Interviewer: Which surface does this antibody Fv cover on its target, a polymerase beta nucleotidyltransferase domain-containing protein from Gammaproteobacteria?

The target sequence is: MDCGLNERVIRQIQQVMAENPEIGKAILYGSRAKGNYRNGSDIDLTLIADNEASLILDSIYQLDEQLDALFLPYSFDLSILSEIDNSNLVQHIQRVGVVFYQKISKNSVEIS

The starting binder is: VH: EVHLQQSGPELVKPGASVKMSCKTSGYTFTKHSMHWMKQSHGKSLEWIGGIYPKYDEITYNQKFKVRATLTVGRSSSTAYMDLRSLTSEDSAVYYCVRRLFIDGKLSYVWGAGTTVTVSS VL: DIVLTQSPGSLTVSLGQRATISCRASESLTFEGVSFLHWYQQKPGQSPKLLIYRASKLSFGIPARFNGSGSGTDFALTINPVEADDVATYFCQQILSLPRTFGGGTKLEIK

Backbone model:
């Protein structure tokens, strides 16, 4: 994905998300998803709960602390997709969003 | 307890403007979205627009954007809607609605509505 | 604009019976497993009241006899058992895309 982040940074962020079992998916949006980012652009991520898990505000606070502990030169804008009340933002995410992180499910059995 | 106090009824002539208000008490005005709705007598609702303080954004239904202006008085915890160039089709009840969370569950608080009657 | 079609237009049930109200959308309201659909109750002479948000979640203070279901383009509100206090008009609303739109309403009566 061409979002202005090197692959090592991407993998570090994804690993933090993998340490949070309630997160099923994270979608990148904003300028980094569109490809018109600048050096100071935020990393805009919206979270989707894993299957029947529950994401709450404490999940966001915990994730934010874990990401801060990476000491990356980037600011994160984190949200929970199901709690977004701005239809403009949801439409933006739907239009330009790219999957940044996808949890590997134990029930994902490959038949082919 | 959260209350929305809307301004009183308006009787106006075609072509006039009205400015209605919605005062919030009992909760922090700036944290959650606020919306304006129109309901013509005996009919369903139409969304006019929303105020989203988290994103410093005001959005409109394009149907109303030319004639409606949403503003806020943050120090007074009051939202306003200015509706211009009124016709008989604008006769309706106009609600303000505030989005809240109580015990982790969504709740909407609705004002009692402002009745606008456009007489011909 | 996303059009929401409610059925039936009106519904008459006996006390204690099950009532089911349908809402069909002209486009999917589900994005990444999240359904951007709300249900409201409006009693005569009153402002609307949120019952169900995100298709299936109960709003604060709403009793469990109200149940929302569905995804994609097809949604339902079920009231079981119906009580006298449930005489009202019920609306669905989508909040996925602008402008936010409402269904035409379903009037519930008790015989």
């Amino acid at each position: 994905m061409d979002c202005g982040l090197n692959e090592r940074v991407i993998r570090q962020i994804q690993q933090v998300m993998a340490e949070n079992p309630e997160i099923g998916k994270a979608i990148l949006y904003g300028s980094r998803a569109k490809g018109n980012y600048r050096n100071g652009s935020d990393i805009d991520l919206t979270l989707i709960a894993d299957n029947e898990a529950s994401l709450i505000l404490d999940s966001i606070y915990q994730l934010d602390e874990q990401l801060d502990a990476l000491f990356l030169p980037y600011s994160f804008d984190l949200s929970i997709l199901s709690e977004i009340d701005n239809s403009n933002l949801v439409q933006h995410i739907q239009r330009v969003g790219v999957v940044f992180y996808q949890k590997i499910s134990k029930n994902s059995v490959e038949i082919s | 307890e959260v209350h929305l106090q809307q301004s009183g009824p308006e009787l106006v002539k075609p072509g006039a403007s009205v400015k209605m208000s919605c005062k919030t008490s009992g909760y922090t005005f700036t944290k959650h979205s606020m919306h304006w709705m129109k309901q013509s007598h005996g009919k369903s609702l139409e969304w006019i627009g929303g105020i989203y303080p988290k994103y410093d954004e005001i959005t409109y239904n394009q149907k109303f954007k030319v004639r409606a202006t949403l503003t806020v008085g943050r120090s007074s915890s009051t939202a306003y809607m200015d509706l211009r160039s009124l016709t008989s089709e604008d006769s309706a009840v106009y609600y303000c609605v505030r989005r809240l969370f109580i015990d982790g569950k969504l709740s909407y608080v609705w004002g009692a509505g402002t009745t606008v009657t456009v007489s011909s | 604009d996303i059009v929401l079609t409610q059925s039936p237009g009106s519904l008459t049930v006996s006390l204690g019976q099950r009532a089911t109200i349908s809402c069909r959308a002209s486009e999917s309201l589900t994005f990444e497993g999240v359904s951007f659909l709300h249900w409201y109750q409006q009693k005569p002479g009153q402002s609307p009241k949120l019952l169900i948000y995100r298709a299936s979640k109960l709003s604060f203070g709403i009793p469990a006899r109200f149940n929302g279901s569905g995804s994609g383009t097809d949604f339902a509100l079920t009231i079981n058992p119906v009580e006298a206090d449930d005489v009202a008009t019920y609306f669905c609303q989508q909040i996925l895309s602008l402008p936010r739109t409402f269904g035409g309403g379903t009037k519930l009566e008790i015989k």

Designer: Mainly the stretch from Leu81 to Gln94, two helical segments joined by a loop carrying Asp85 and Asn86, plus strand residues Lys25, Ile27 and Ile48. All structures and binding effects here are computed, not measured. H: and L: mark the binder's heavy and light chains, each numbered sequentially; unprefixed residues are the target's.

Interviewer: Each candidate faces the reference, the best design so far. H:Glu57 hydrogen-bonds to Asn86 and Asn88. Is aspartate in its place worth pursuing?

Designer: No, predicted binding is far worse. No reliable pose emerges. Aspartate keeps the charge but may be too short to reach both amides.

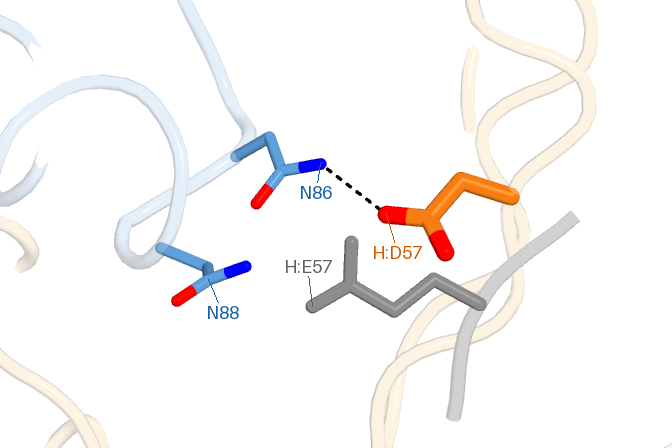
Aspartate in place of H:Glu57 near Asn86 and Asn88, with the old side chain gray, the new orange and target residues blue. Each close-up shows one of several predicted models, with close polar atoms joined by dashes; the text follows the consensus of the predictions, so the two can differ.

Interviewer: L:Phe36 rests against Leu81 and Val90, while L:Arg54 hydrogen-bonds to the Ser82 and Ile84 backbone. Do threonine in place of L:Phe36 and lysine in place of L:Arg54 strengthen or weaken the complex?

Designer: They greatly weaken the modelled complex. Its geometry becomes uncertain, and either substitution could be responsible.

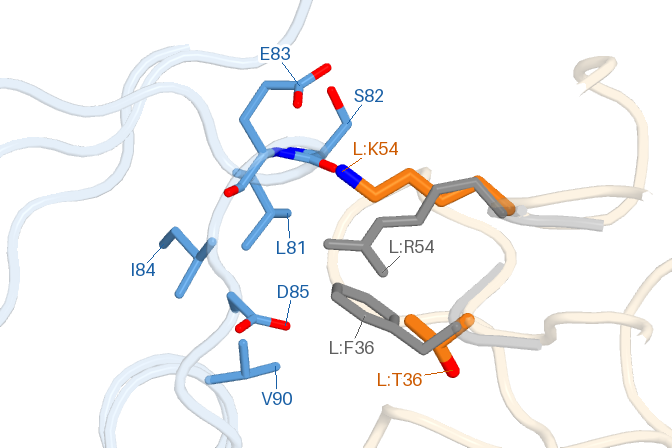
Threonine at L:36 and lysine at L:54, overlaid on the reference pose near Leu81, Ser82, Ile84 and Val90.

Interviewer: L:Phe31 lies against Leu81, Ile93 and Gln94. What does leucine in its place do to affinity?

Designer: It sharply reduces predicted affinity. Without a dependable pose, the contacts cannot explain why.

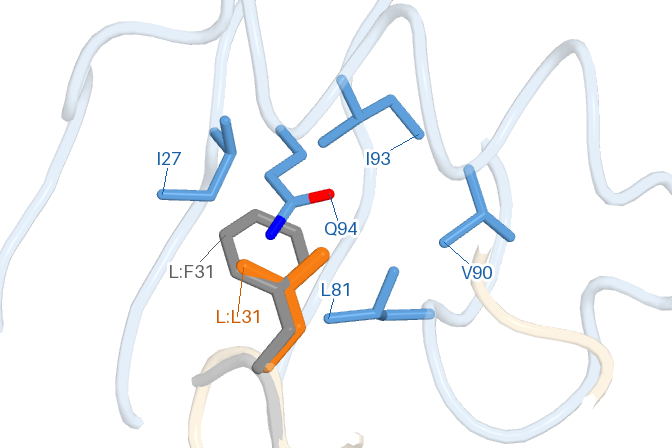
Leucine in place of L:Phe31, near Leu81, Ile93 and Gln94.

Interviewer: In the third light-chain binding loop, L:Ile95's backbone hydrogen-bonds to Ser87, and L:Leu96 grazes Ser87, Val90, Gln91 and Gln94. Do threonine in place of L:Ile95 and phenylalanine in place of L:Leu96 leave affinity intact?

Designer: No, predicted affinity actually increases, and both carry forward. Threonine keeps the backbone bond. Phenylalanine settles against Val90, Gln91 and Gln94, and its backbone bonds to Gln91. The larger ring plausibly covers the helix better, though neither substitution is tested alone.

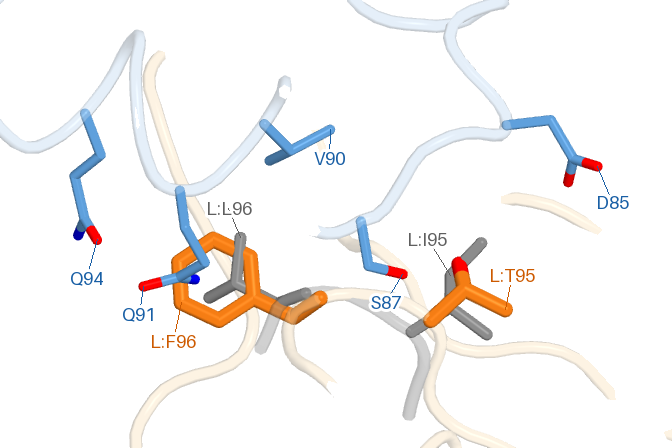
Threonine at L:95 and phenylalanine at L:96, near Ser87, Val90, Gln91 and Gln94.

Interviewer: H:Tyr52 contacts Asn86, and L:Ser97 contacts Gln91. Do arginine in place of H:Tyr52 and leucine in place of L:Ser97 make a better binder?

Designer: No, a far worse one by prediction. It has no convincing placement, and the two effects cannot be separated.

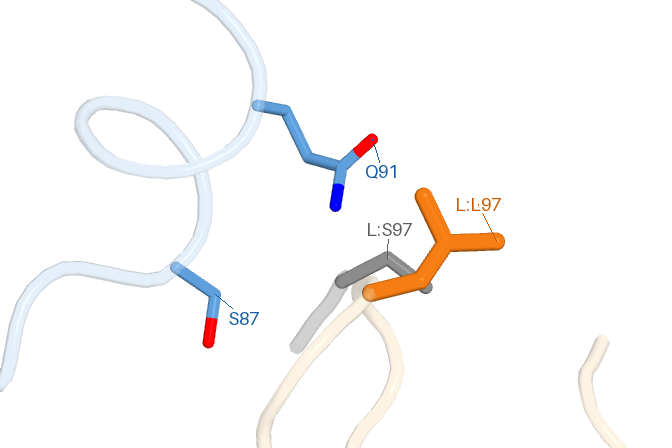
Leucine in place of L:Ser97, near Ser87 and Gln91.

Interviewer: H:His35 hydrogen-bonds to Asp85. Is a candidate with asparagine in its place worth pursuing?

Designer: No, it is expected to bind much worse. Asparagine hardly reaches Asp85, H:Arg99 loses its salt bridge there, and H:Tyr52 loses contact with Asn86. The shorter side chain may unsettle the network around this loop.

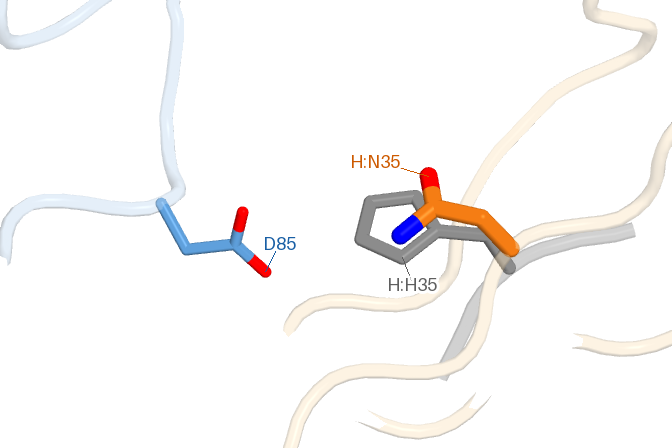
Asparagine in place of H:His35, with Asp85.

Interviewer: H:Ser33 hydrogen-bonds to Asp85, and H:Tyr55 leans on Asn86 and Leu89. Do lysine in place of H:Ser33 and tryptophan in place of H:Tyr55 strengthen or weaken the complex?

Designer: They weaken it severely in the prediction. No clear pose remains; both are larger, so crowding is possible.

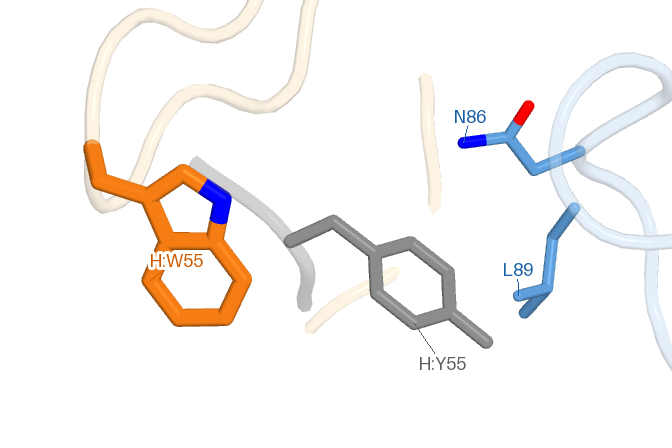
Tryptophan in place of H:Tyr55, overlaid on the reference pose near Asn86 and Leu89.

Interviewer: What does isoleucine in place of L:Phe36, the ring against Leu81 and Val90, do to affinity?

Designer: It reduces computed affinity steeply. The binder sits differently, with isoleucine just brushing Ala69 and Leu70. Together with the earlier threonine candidate, this suggests that smaller, branched side chains cannot replace the ring.

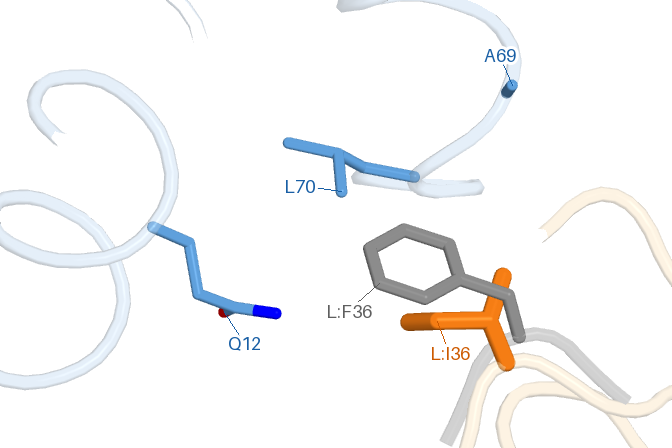
Isoleucine in place of L:Phe36 near Gln12, Ala69 and Leu70, with the reference binder overlaid on the candidate's pose.

Interviewer: L:Val34 touches Leu81 and Ser82, and L:Ser97 touches Gln91. Do methionine in place of L:Val34 and asparagine in place of L:Ser97 leave affinity intact?

Designer: No, predicted affinity drops heavily. Added bulk might interfere, but there is no trustworthy pose to show it.

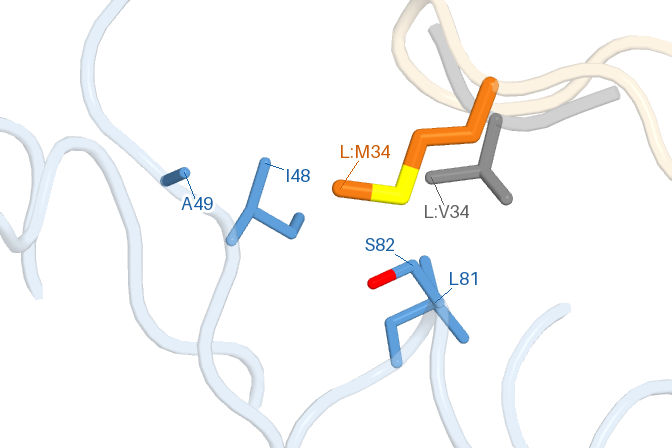
Methionine in place of L:Val34, overlaid on the reference pose near Ile48, Leu81 and Ser82.

Interviewer: L:Leu98 sits against Ser87 and Asn88. Does serine in its place make a better binder?

Designer: Yes, by prediction, and this becomes the reference. Serine only skims those residues, while H:Arg99 gains contact with Glu83. This polar patch may suit a polar neighbour better than a hydrophobic one.

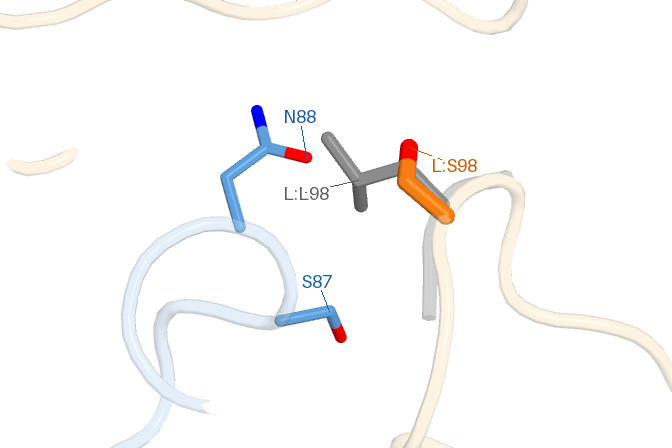
Serine in place of L:Leu98, near Ser87 and Asn88.

Interviewer: L:Ser97 touches Gln91, beside the loosely engaged L:Ser98. Are lysine in place of L:Ser97 and aspartate in place of L:Ser98 worth pursuing?

Designer: Yes, modelled binding improves, and both are kept. Lysine maintains the Gln91 contact, and aspartate hydrogen-bonds to Ser87. Elsewhere, H:Tyr55 gains contact with Asn86, and H:Glu57 a bond to Asn88. A carboxylate may suit the start of this helix, but the gain belongs to the pair.

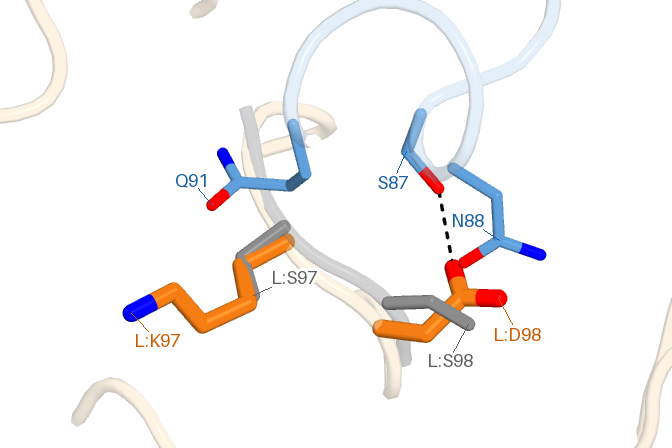
Lysine at L:97 and aspartate at L:98, near Ser87, Asn88 and Gln91.

Interviewer: H:Arg99 forms a salt bridge with Asp85, and L:Phe31 still covers Leu81, Ile93 and Gln94. Do methionine in place of H:Arg99 and leucine in place of L:Phe31 strengthen or weaken the complex?

Designer: Neither appreciably, by prediction, so the reference stays. Leucine keeps the ring's partners. Methionine touches Asp85 without a salt bridge, joined by H:Tyr108. L:Arg54 loses a bridge to Glu83, and L:Glu32 its packing against Lys25. The contacts don't explain why leucine is tolerated now, with other positions changed.

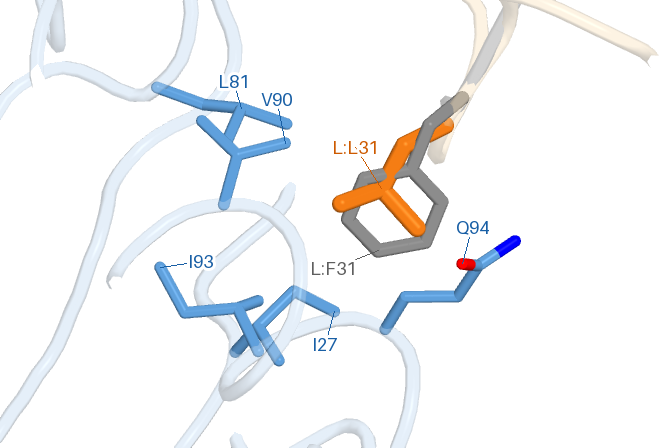
Leucine in place of L:Phe31, near Ile27, Leu81, Ile93 and Gln94.

Interviewer: H:Ser33 bonds to Asp85 through backbone and side chain. L:Glu32 forms a salt bridge with Lys25 and touches Ile27, Ile48 and Leu81. What do isoleucine in place of H:Ser33 and leucine in place of L:Glu32 do to affinity?

Designer: They greatly reduce predicted affinity. Leucine keeps only the hydrophobic contacts. Isoleucine meets Asn86 instead of Asp85, and H:Tyr52 and H:Tyr55 lose their hold on that loop. Losing polar bonds at either site probably contributes.

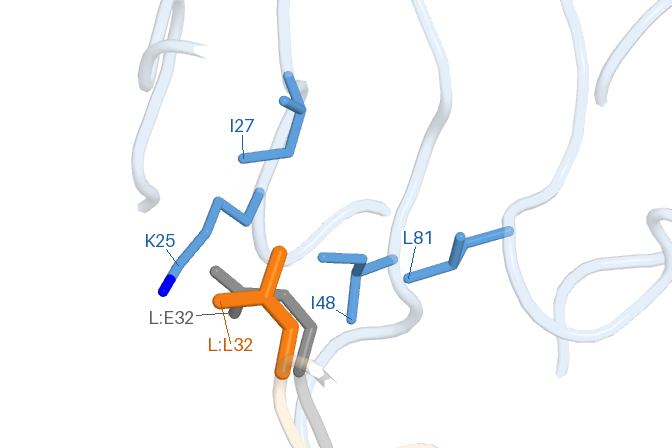
Leucine in place of L:Glu32, near Lys25, Ile27, Ile48 and Leu81.

Interviewer: H:Arg99 pairs with Asp85, and H:Phe101 rests on Glu83. Do lysine in place of H:Arg99 and leucine in place of H:Phe101 leave affinity intact?

Designer: Yes, computed affinity is about the same, and the reference stands. Lysine touches Asp85 and bonds to Glu83's backbone, while leucine still meets Glu83. Gains elsewhere, including H:Tyr108 against Asp85, may offset losses such as L:Arg54's bridge to Glu83.

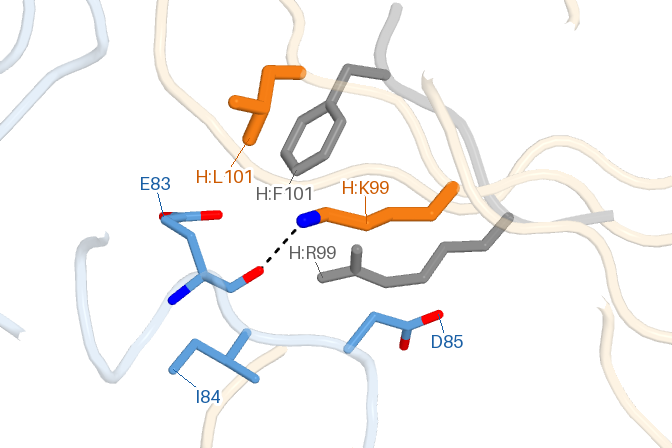
Lysine at H:99 and leucine at H:101, near Glu83, Ile84 and Asp85.

Interviewer: H:Tyr52 lies against Asp85 and Asn86, and L:Asp98 bonds to Ser87. Do histidine in place of H:Tyr52 and serine in place of L:Asp98 make a better binder?

Designer: No, a much worse one in the prediction. Histidine finds no lasting contact, serine loses the Ser87 bond, and H:Tyr55 and H:Glu57 both release Asn86. The tyrosine may brace its neighbours, though its role isn't isolated.

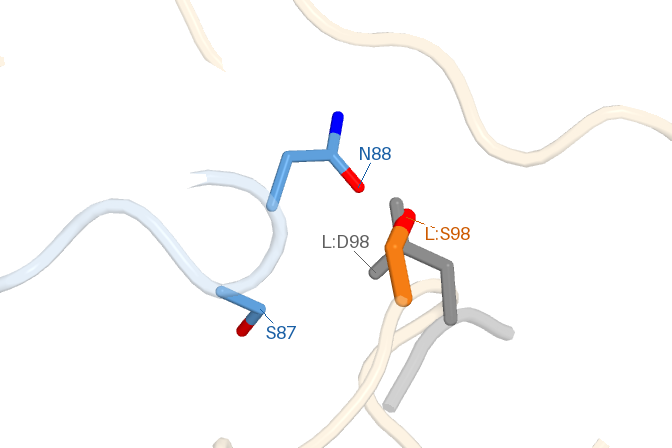
Serine in place of L:Asp98, near Ser87 and Asn88.

Interviewer: Which design is best overall?

Designer: The one carrying L:Thr95, L:Phe96, L:Lys97 and L:Asp98. It is predicted to bind far better than the start, with a confidently modelled interface.

Its sequence is: VH: EVHLQQSGPELVKPGASVKMSCKTSGYTFTKHSMHWMKQSHGKSLEWIGGIYPKYDEITYNQKFKVRATLTVGRSSSTAYMDLRSLTSEDSAVYYCVRRLFIDGKLSYVWGAGTTVTVSS VL: DIVLTQSPGSLTVSLGQRATISCRASESLTFEGVSFLHWYQQKPGQSPKLLIYRASKLSFGIPARFNGSGSGTDFALTINPVEADDVATYFCQQTFKDPRTFGGGTKLEIK

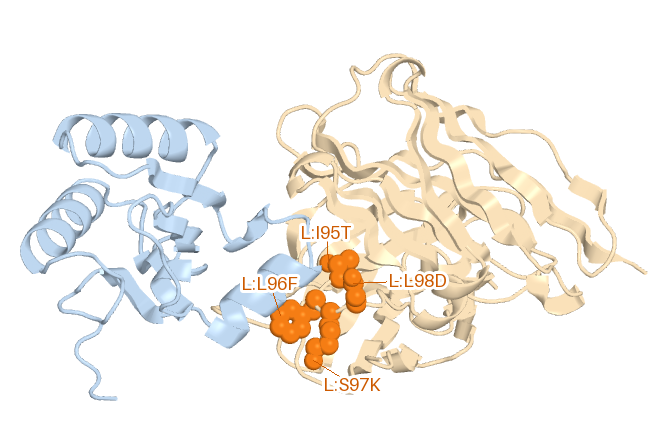
The whole final complex, with the target pale blue, the binder pale orange and substituted side chains as orange spheres.

Interviewer: What does this target want from a binder?

Designer: Around Asp85, Asn86 and Asn88, the predictions favor polar partners, namely small H:Ser33, H:His35 and long, acidic H:Glu57, flanked by H:Tyr52 and H:Tyr55. Along the helix from Ser87 to Gln94, they favor rings at L:36 and L:96 and a polar residue at L:98, best as aspartate beside L:Lys97. They also favor keeping L:Glu32 opposite Lys25, and L:Val34 and L:Arg54 by Ser82. Many of these preferences rest on paired substitutions.

H:Arg99, H:Phe101 and L:Phe31 tolerate change in particular combinations, without predicted gain. The predictions argue against shortening H:Glu57 or H:His35, removing the L:Phe36 ring, or assuming that a substitution tolerated in one design will be tolerated in another.